A methionine in a loop, flanked by strands rich in small and aliphatic side chains, marks this site on heat shock protein 15 from Reinekea. The binder is a nanobody, numbered sequentially along its chain rather than by an antibody scheme. All structures and binding effects here come from computation, not measurement.

Target sequence, possibly a single domain: MSAKTEAKDDIRLDKWLWAARFFKTRVQAKAAVESNKVHYNKARAKPSRSVEMGAILRLQIGSEEKTIVVTQVHGHRRGAPEAHAMYLETDASVVKRQENAEQRKTMNLTSHAPDHRPNKKERRDLIRVKSNMNDS

Starting nanobody: QVQLQESGGGLVQAGGSLRLSCAASGNTSSIVIMGWYRQAPGKEREFVAGIVDDRTLYADSVKGRFTISRDNAKNTVYLQMNSLKPEDTAVYYCAAEDEEDFNSYWGQGTQVTVSS

Backbone model:
Amino acid sequence: MSAKTEAKDDIRLDKWLWAARFFKTRVQAKAAVESNKVHYNKARAKPSRSVEMGAILRLQIGSEEKTIVVTQVHGHRRGAPEAHAMYLETDASVVKRQENAEQRKTMNLTSHAPDHRPNKKERRDLIRVKSNMNDS
Amino acid sequence: QVQLQESGGGLVQAGGSLRLSCAASGNTSSIVIMGWYRQAPGKEREFVAGIVDDRTLYADSVKGRFTISRDNAKNTVYLQMNSLKPEDTAVYYCAAEDEEDFNSYWGQGTQVTVSS
Repeated sequence: MSAKTEAKDDIRLDKWLWAARFFKTRVQAKAAVESNKVHYNKARAKPSRSVEMGAILRLQIGSEEKTIVVTQVHGHRRGAPEAHAMYLETDASVVKRQENAEQRKTMNLTSHAPDHRPNKKERRDLIRVKSNMNDS
Repeated sequence: QVQLQESGGGLVQAGGSLRLSCAASGNTSSIVIMGWYRQAPGKEREFVAGIVDDRTLYADSVKGRFTISRDNAKNTVYLQMNSLKPEDTAVYYCAAEDEEDFNSYWGQGTQVTVSS
């Protein structure tokens, strides 16, 4: 078995999370991993864990939980579009987060109509994203 | 409670093709991520290809040569491997992730050997 030194370009989990813009600083990313708010392939992880393409991460950020799959492995923190390209969030994770946010708005009181005109997307699109149905 | 059964491995000449299959059985209603990993002797297991919901993902080393697909009626994921190279020689493992119980499931692996 090769020693770990042959994988010198390994990117630490805390650095990857920071580069992907889940946390504003590496110190915050490290703290999140150490406080068990990040699971790597279901298991607790160390901040120094090497990130692999295809790894599944579960992230607790505030009141939200996200399940993502790593699609790029690097440690370069750039703009938001480049950061979003580093991972894919599962459809179920997106739906759950949107449903929880909608429930909070509804439970706090009836949402008033937004200043913009309402559209069908706001009423139906969570299920359609999951079902892969086209909007007509 | 999910069992994964790989098949389709074997010996093939460089430049040839193989198609791997992974059939999932048991309580598969929460399986949203399935994919393939491989491990060559003396090396760490590495990601090859995956399906997350309806989206496919490939390692750079196989992009353009391998194609992952799924037959939902059979709960089966396929890996079509074309233009095989000796570097593709490995045990290939099917893996699945259950989003509700957060368990990862792995097959026992199927050997792929590419001779030059």

Every substitution is in the nanobody. Each mutant is built from and compared with the current lead, initially the starting design.

## Mutant 1: I33P+D54N

True or false: I33P+D54N binds about as well as the current lead?

Prediction: False; it binds far worse. In CDR1, Ile33 rests against the target's Ile56 and Thr90, while Asp54 in CDR2 has no steady partner. The mutant has no reliable pose. Proline may distort CDR1, but the two substitutions cannot be separated.

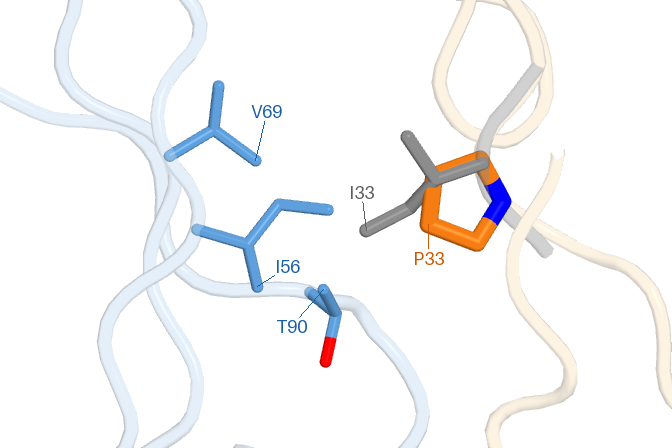
I33P laid onto the lead's pose, with the old side chain gray, the new one orange and target Ile56, Val69 and Thr90 blue. The close-ups each come from a single predicted structure, whose polar contacts are dashed; the discussion ignores those that don't recur across predictions.

## Mutant 2: R55M

Should R55M be considered a downgrade?

Prediction: Yes, a large one. Arg55 in CDR2 lies against the target's Leu88, hydrogen-bonds to its Glu89 backbone and forms a salt bridge with its Asp91. With methionine, no dependable pose emerges, suggesting that a long side chain needs the charged tip here.

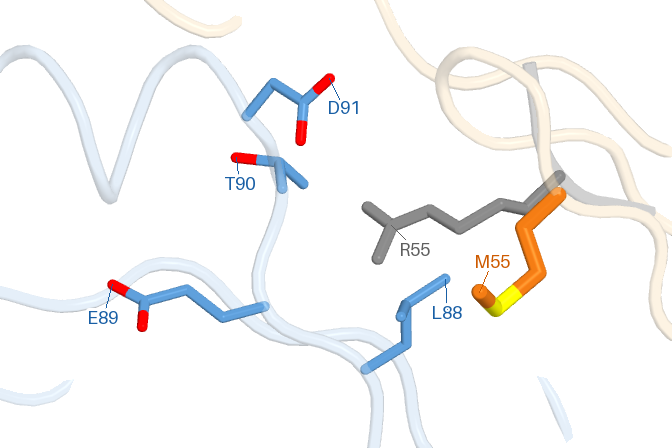
R55M with target Leu88, Glu89, Thr90 and Asp91.

## Mutant 3: V52A

In what direction, if any, would V52A move binding?

Prediction: Sharply downward. Val52 in CDR2 sits against the target's Val69 and Thr90. The alanine mutant cannot be placed with confidence, perhaps because a lone methyl group leaves this space underfilled.

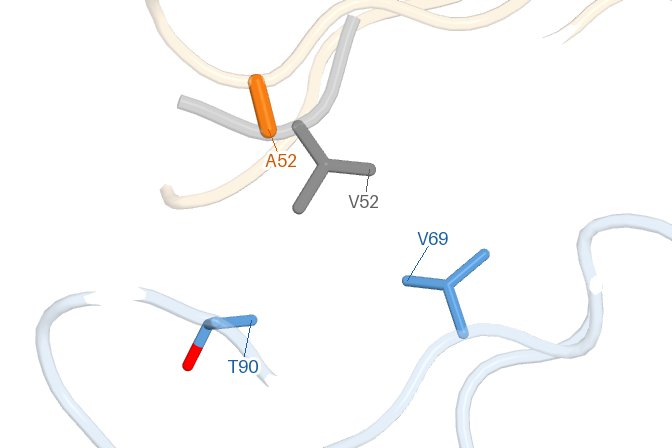
V52A laid onto the lead's pose, with target Val69 and Thr90.

## Mutant 4: F102Q+N103W

F102Q+N103W roughly matches the current lead: true or false?

Prediction: False; binding is much weaker. In CDR3, Phe102 lies along the target's Lys42 and Arg58, and Asn103 hydrogen-bonds to that lysine. The mutant's placement is uncertain. Either the lost nonpolar surface or tryptophan's bulk could be responsible.

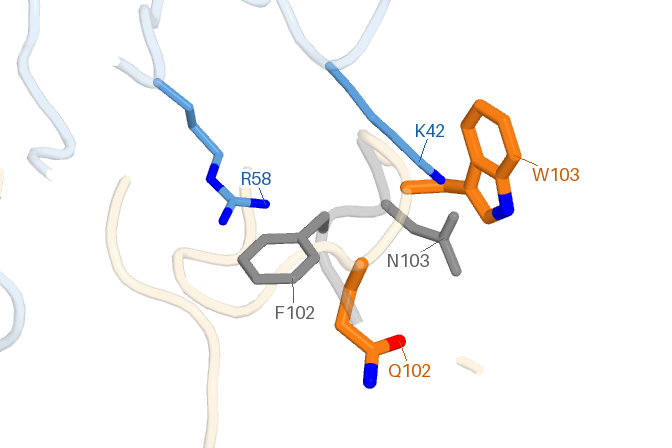
F102Q+N103W laid onto the lead's pose, with target Lys42 and Arg58.

## Mutant 5: V52I+R55E

Is V52I+R55E a step down?

Prediction: Yes, a steep one, with no trustworthy pose. Isoleucine adds bulk beside the target's Val69 and Thr90, while glutamate puts a negative charge where Arg55 pairs with the target's Asp91. Repulsion would fit the R55M result, but isoleucine's share is unknown.

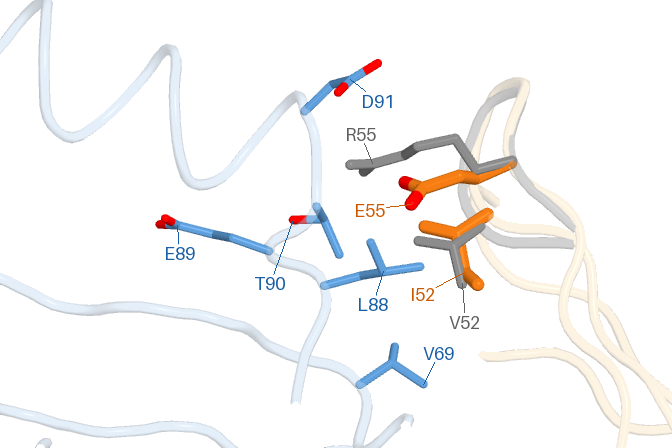
V52I+R55E laid onto the lead's pose, with target Val69, Leu88, Glu89, Thr90 and Asp91.

## Mutant 6: S104E

Which way, if at all, does S104E shift binding?

Prediction: It stays about level. Ser104 in CDR3 only grazes the target's Asn41 and Lys42, whereas glutamate leans on Asn41 and hydrogen-bonds to it. Meanwhile, the target's Thr90 trades the binder's Ile33 and Val52 for Val32. The new bond brings no clear gain, and the lead is unchanged.

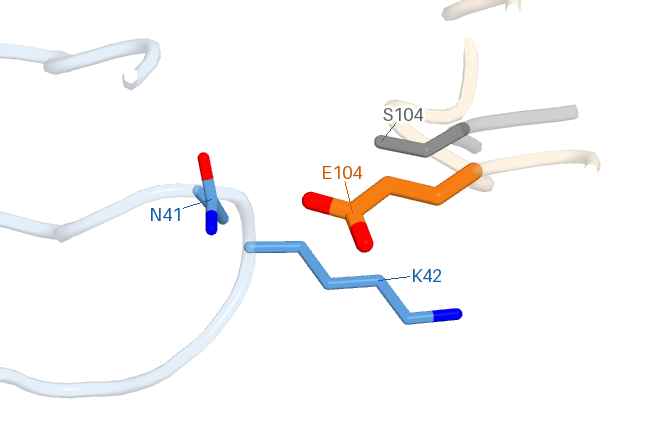
S104E with target Asn41 and Lys42.

## Mutant 7: I33L

True or false: I33L leaves binding about the same?

Prediction: False; it binds better and becomes the current lead. Ile33 touches the target's Ile56 and Thr90; leucine instead settles against its Gly54. The binder's Val32 takes up the Thr90 contact as Val52 loses it. Leucine branches farther from the backbone and may fit better over glycine, though the contacts alone do not explain the gain.

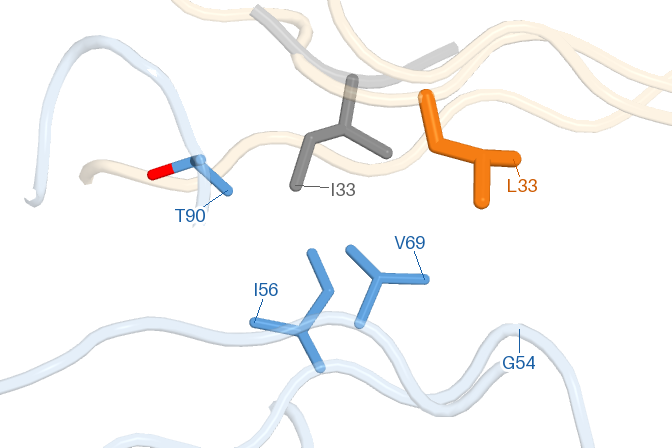
I33L with target Gly54, Ile56, Val69 and Thr90.

## Mutant 8: L33Q+E97L

Does L33Q+E97L count as a downgrade?

Prediction: Yes, a severe one. In the lead, Leu33 covers the target's Gly54, and Glu97 in CDR3 meets its Ile56. The mutant finds no convincing pose. A polar amide may suit the first spot poorly, or leucine may crowd the second.

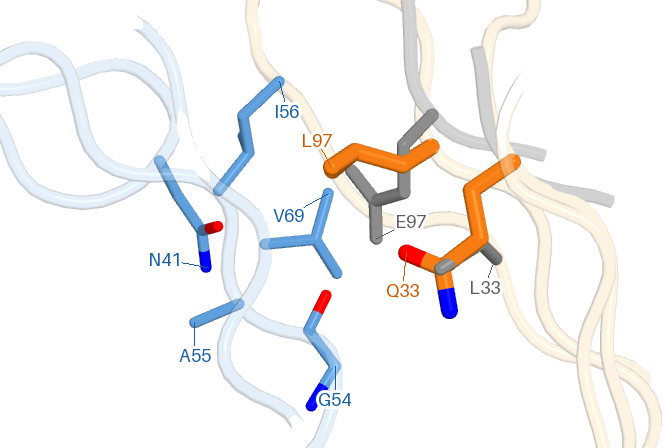
L33Q+E97L with target Asn41, Gly54, Ala55, Ile56 and Val69.

## Mutant 9: D53P

Where does D53P take binding?

Prediction: Essentially nowhere, so the lead stays. Asp53 in CDR2 touches the target's Asp91 and hydrogen-bonds to its backbone, despite their like charges. Proline contacts the target's Leu88 instead. The binder's Val32 and Val52 rearrange their contacts, and Arg55 loses those with target Leu88 and Glu89. Relief from repulsion may offset the lost bonds.

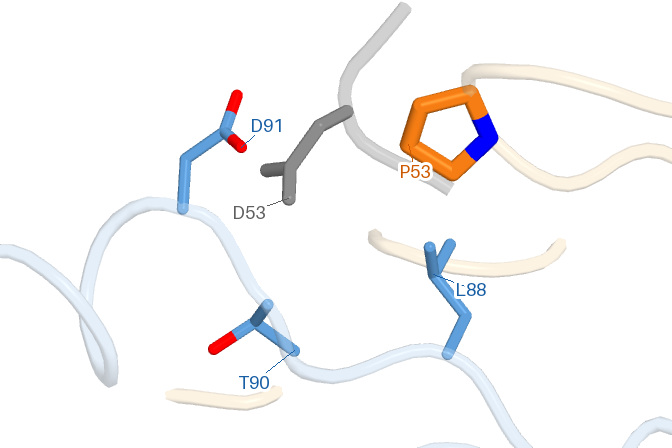
D53P with target Leu88, Thr90 and Asp91.

## Mutant 10: L57F

L57F and the current lead bind about equally: true or false?

Prediction: False; the mutant binds better and takes the lead. Leu57 in CDR2 touches the target's Met53 and Thr71. Phenylalanine keeps both and also reaches its Val69, so the broader ring probably covers this largely nonpolar patch more fully.

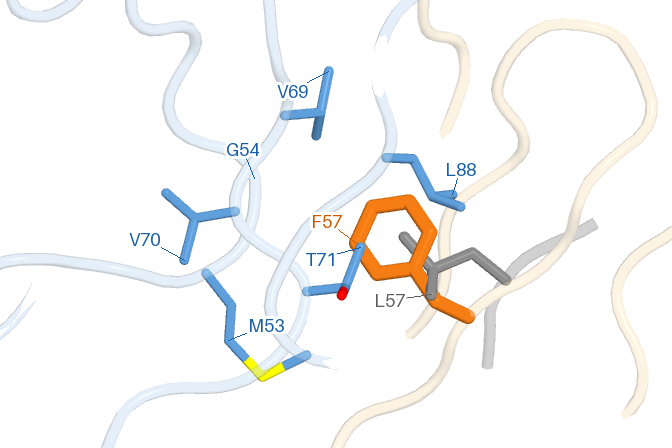
L57F with target Met53, Gly54, Val69, Val70, Thr71 and Leu88.

## Mutant 11: E100T+N103E

Should we regard E100T+N103E as a downgrade?

Prediction: No, an upgrade, and both substitutions carry forward. In CDR3, neither glutamate nor threonine at position 100 makes steady contact. Asn103's hydrogen bond to the target's Lys42 gives way to a salt bridge and close packing from Glu103. Charge pairing is a plausible explanation, although neither substitution is tested alone.

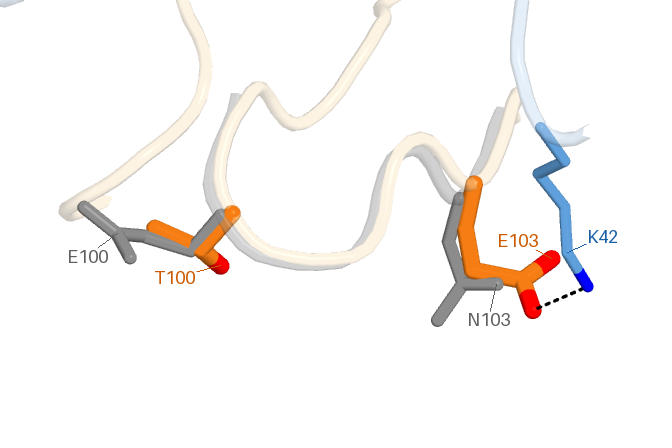
E100T+N103E with target Lys42.

## Mutant 12: F57I

In what direction, if any, does F57I push binding?

Prediction: Downward. In the current lead, Phe57 spans the target's Met53, Gly54, Val69 and Thr71; isoleucine retains only Thr71. As with leucine, a nonpolar side chain without the ring's reach appears to cover too little.

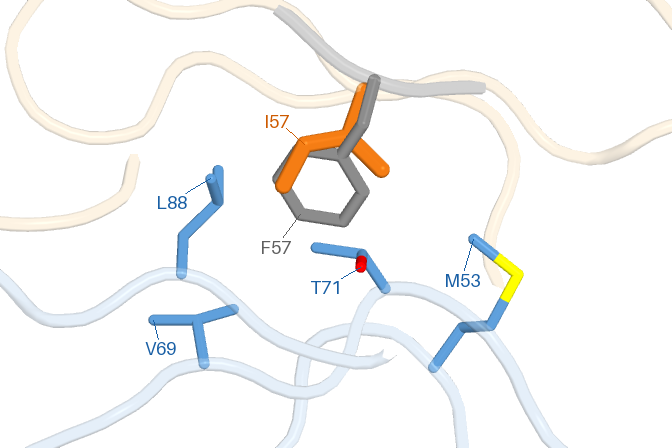
F57I with the old binder laid onto the new pose, beside target Met53, Val69, Thr71 and Leu88.

## Mutant 13: E97S+F102L

True or false: E97S+F102L is about even with the current lead?

Prediction: False; it binds better and is the new lead. Ser97 keeps glutamate's contact with the target's Ile56. Leu102, like phenylalanine, touches the target's Asn41, Ile56 and Arg58, but now meets Lys42 through a backbone-to-backbone hydrogen bond. The backbones of the binder's Glu99 and Thr100 gain hydrogen bonds to target Arg58, and Leu33 reaches target Val69. Together, the smaller side chains may let CDR3 sit closer.

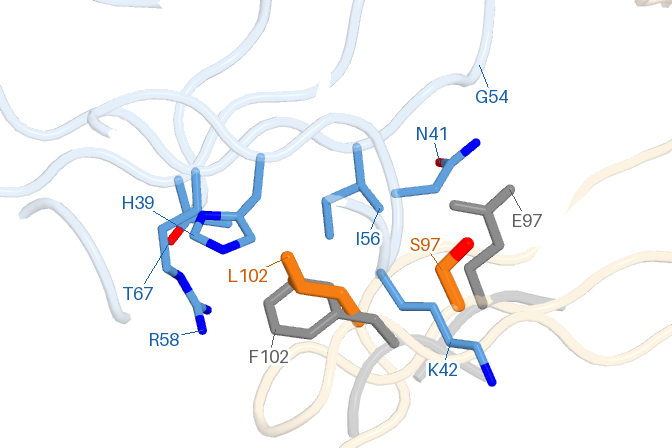
E97S+F102L with target His39, Asn41, Lys42, Gly54, Ile56, Arg58 and Thr67.

## Mutant 14: F57Y+Y58V

Is F57Y+Y58V a step backward?

Prediction: Yes, a long one. Tyr57 leaves phenylalanine's patch for the target's Leu88, and Val58 loses Tyr58's faint CDR2 contact with target Met53. The pose shifts: Leu33 leaves target Gly54, and framework Tyr37 moves its hydrogen bond from the target's Met53 backbone to that of Val70. The added hydroxyl may not fit, or losing Tyr58 may unsettle the loop.

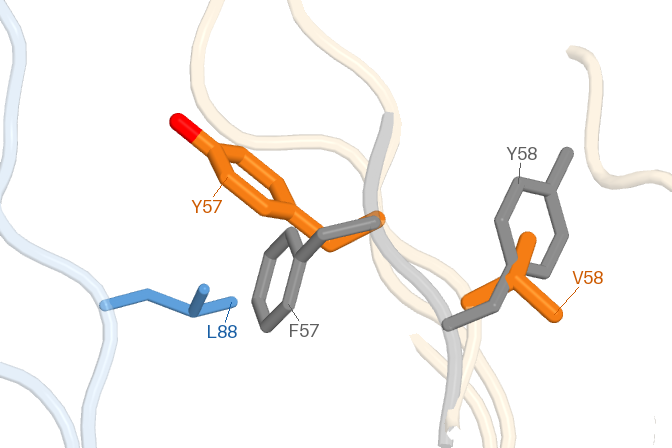
F57Y+Y58V with the old binder laid onto the new pose, beside target Leu88.

## Mutant 15: Y58T+L102E

Which way, if any, would Y58T+L102E move binding?

Prediction: Downward, so the lead stands. Thr58, like tyrosine, just brushes the target's Met53. Glu102 only skims the target's Asn41 and Lys42, giving up leucine's packing and backbone bond, and the binder's Thr100 loses its bond to target Arg58. Position 102 seems to need nonpolar bulk despite the positive charges nearby, though Y58T may contribute.

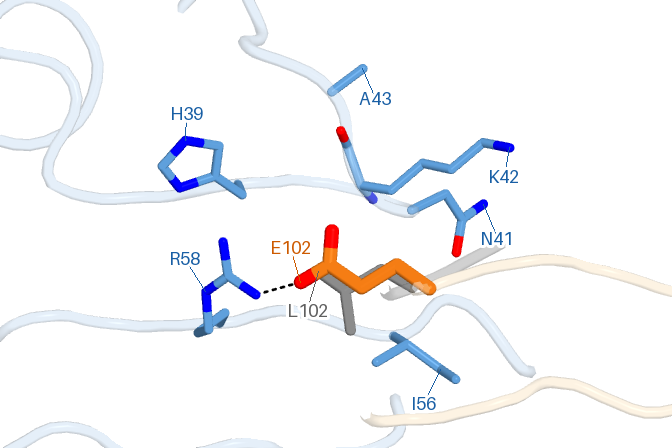
L102E with target His39, Asn41, Lys42, Ala43, Ile56 and Arg58.

## The final design

The best design is mutant 13, carrying I33L+L57F+E97S+E100T+F102L+N103E. It has a confidently modelled interface and is predicted to bind far better than the starting nanobody.

Final sequence: QVQLQESGGGLVQAGGSLRLSCAASGNTSSIVLMGWYRQAPGKEREFVAGIVDDRTFYADSVKGRFTISRDNAKNTVYLQMNSLKPEDTAVYYCAASDETDLESYWGQGTQVTVSS

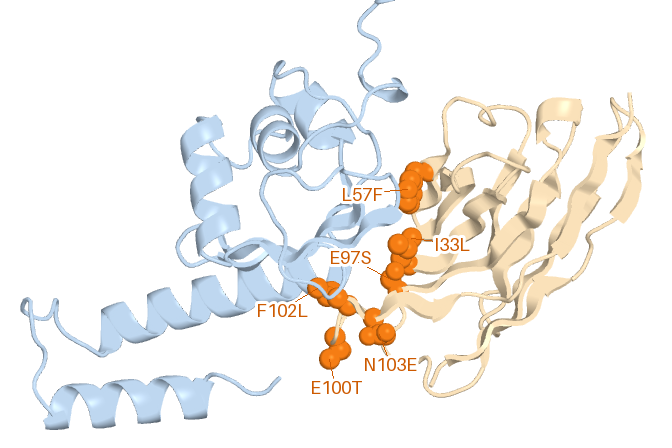
The final complex, with the target pale blue, the binder pale orange and side chains that differ from the start as orange spheres.

## What this target wants

The predictions favor nonpolar cover over the target's Met53, Gly54 and Val69, supplied by the binder's Leu33, Val52, Phe57 and framework Phe47, with Tyr37 hydrogen-bonding to the Met53 backbone.

They also favor opposite charges around this patch: binder Arg55 against target Asp91, and probably binder Glu103 against target Lys42. In CDR3, a small Ser97 combined with a nonpolar Leu102 accompanies backbone hydrogen bonds to the target's Lys42 and Arg58. Binder positions 53 and 104 appear more forgiving.

The clearest things to avoid in the binder are removing the positive charge at 55, shrinking 52 to alanine and exchanging the ring at 57 for an aliphatic chain. Proline or glutamine at 33, leucine at 97, polar side chains at 102, tryptophan at 103, tyrosine at 57 and replacements of Tyr58 are also suspect, though each is modelled only alongside another substitution.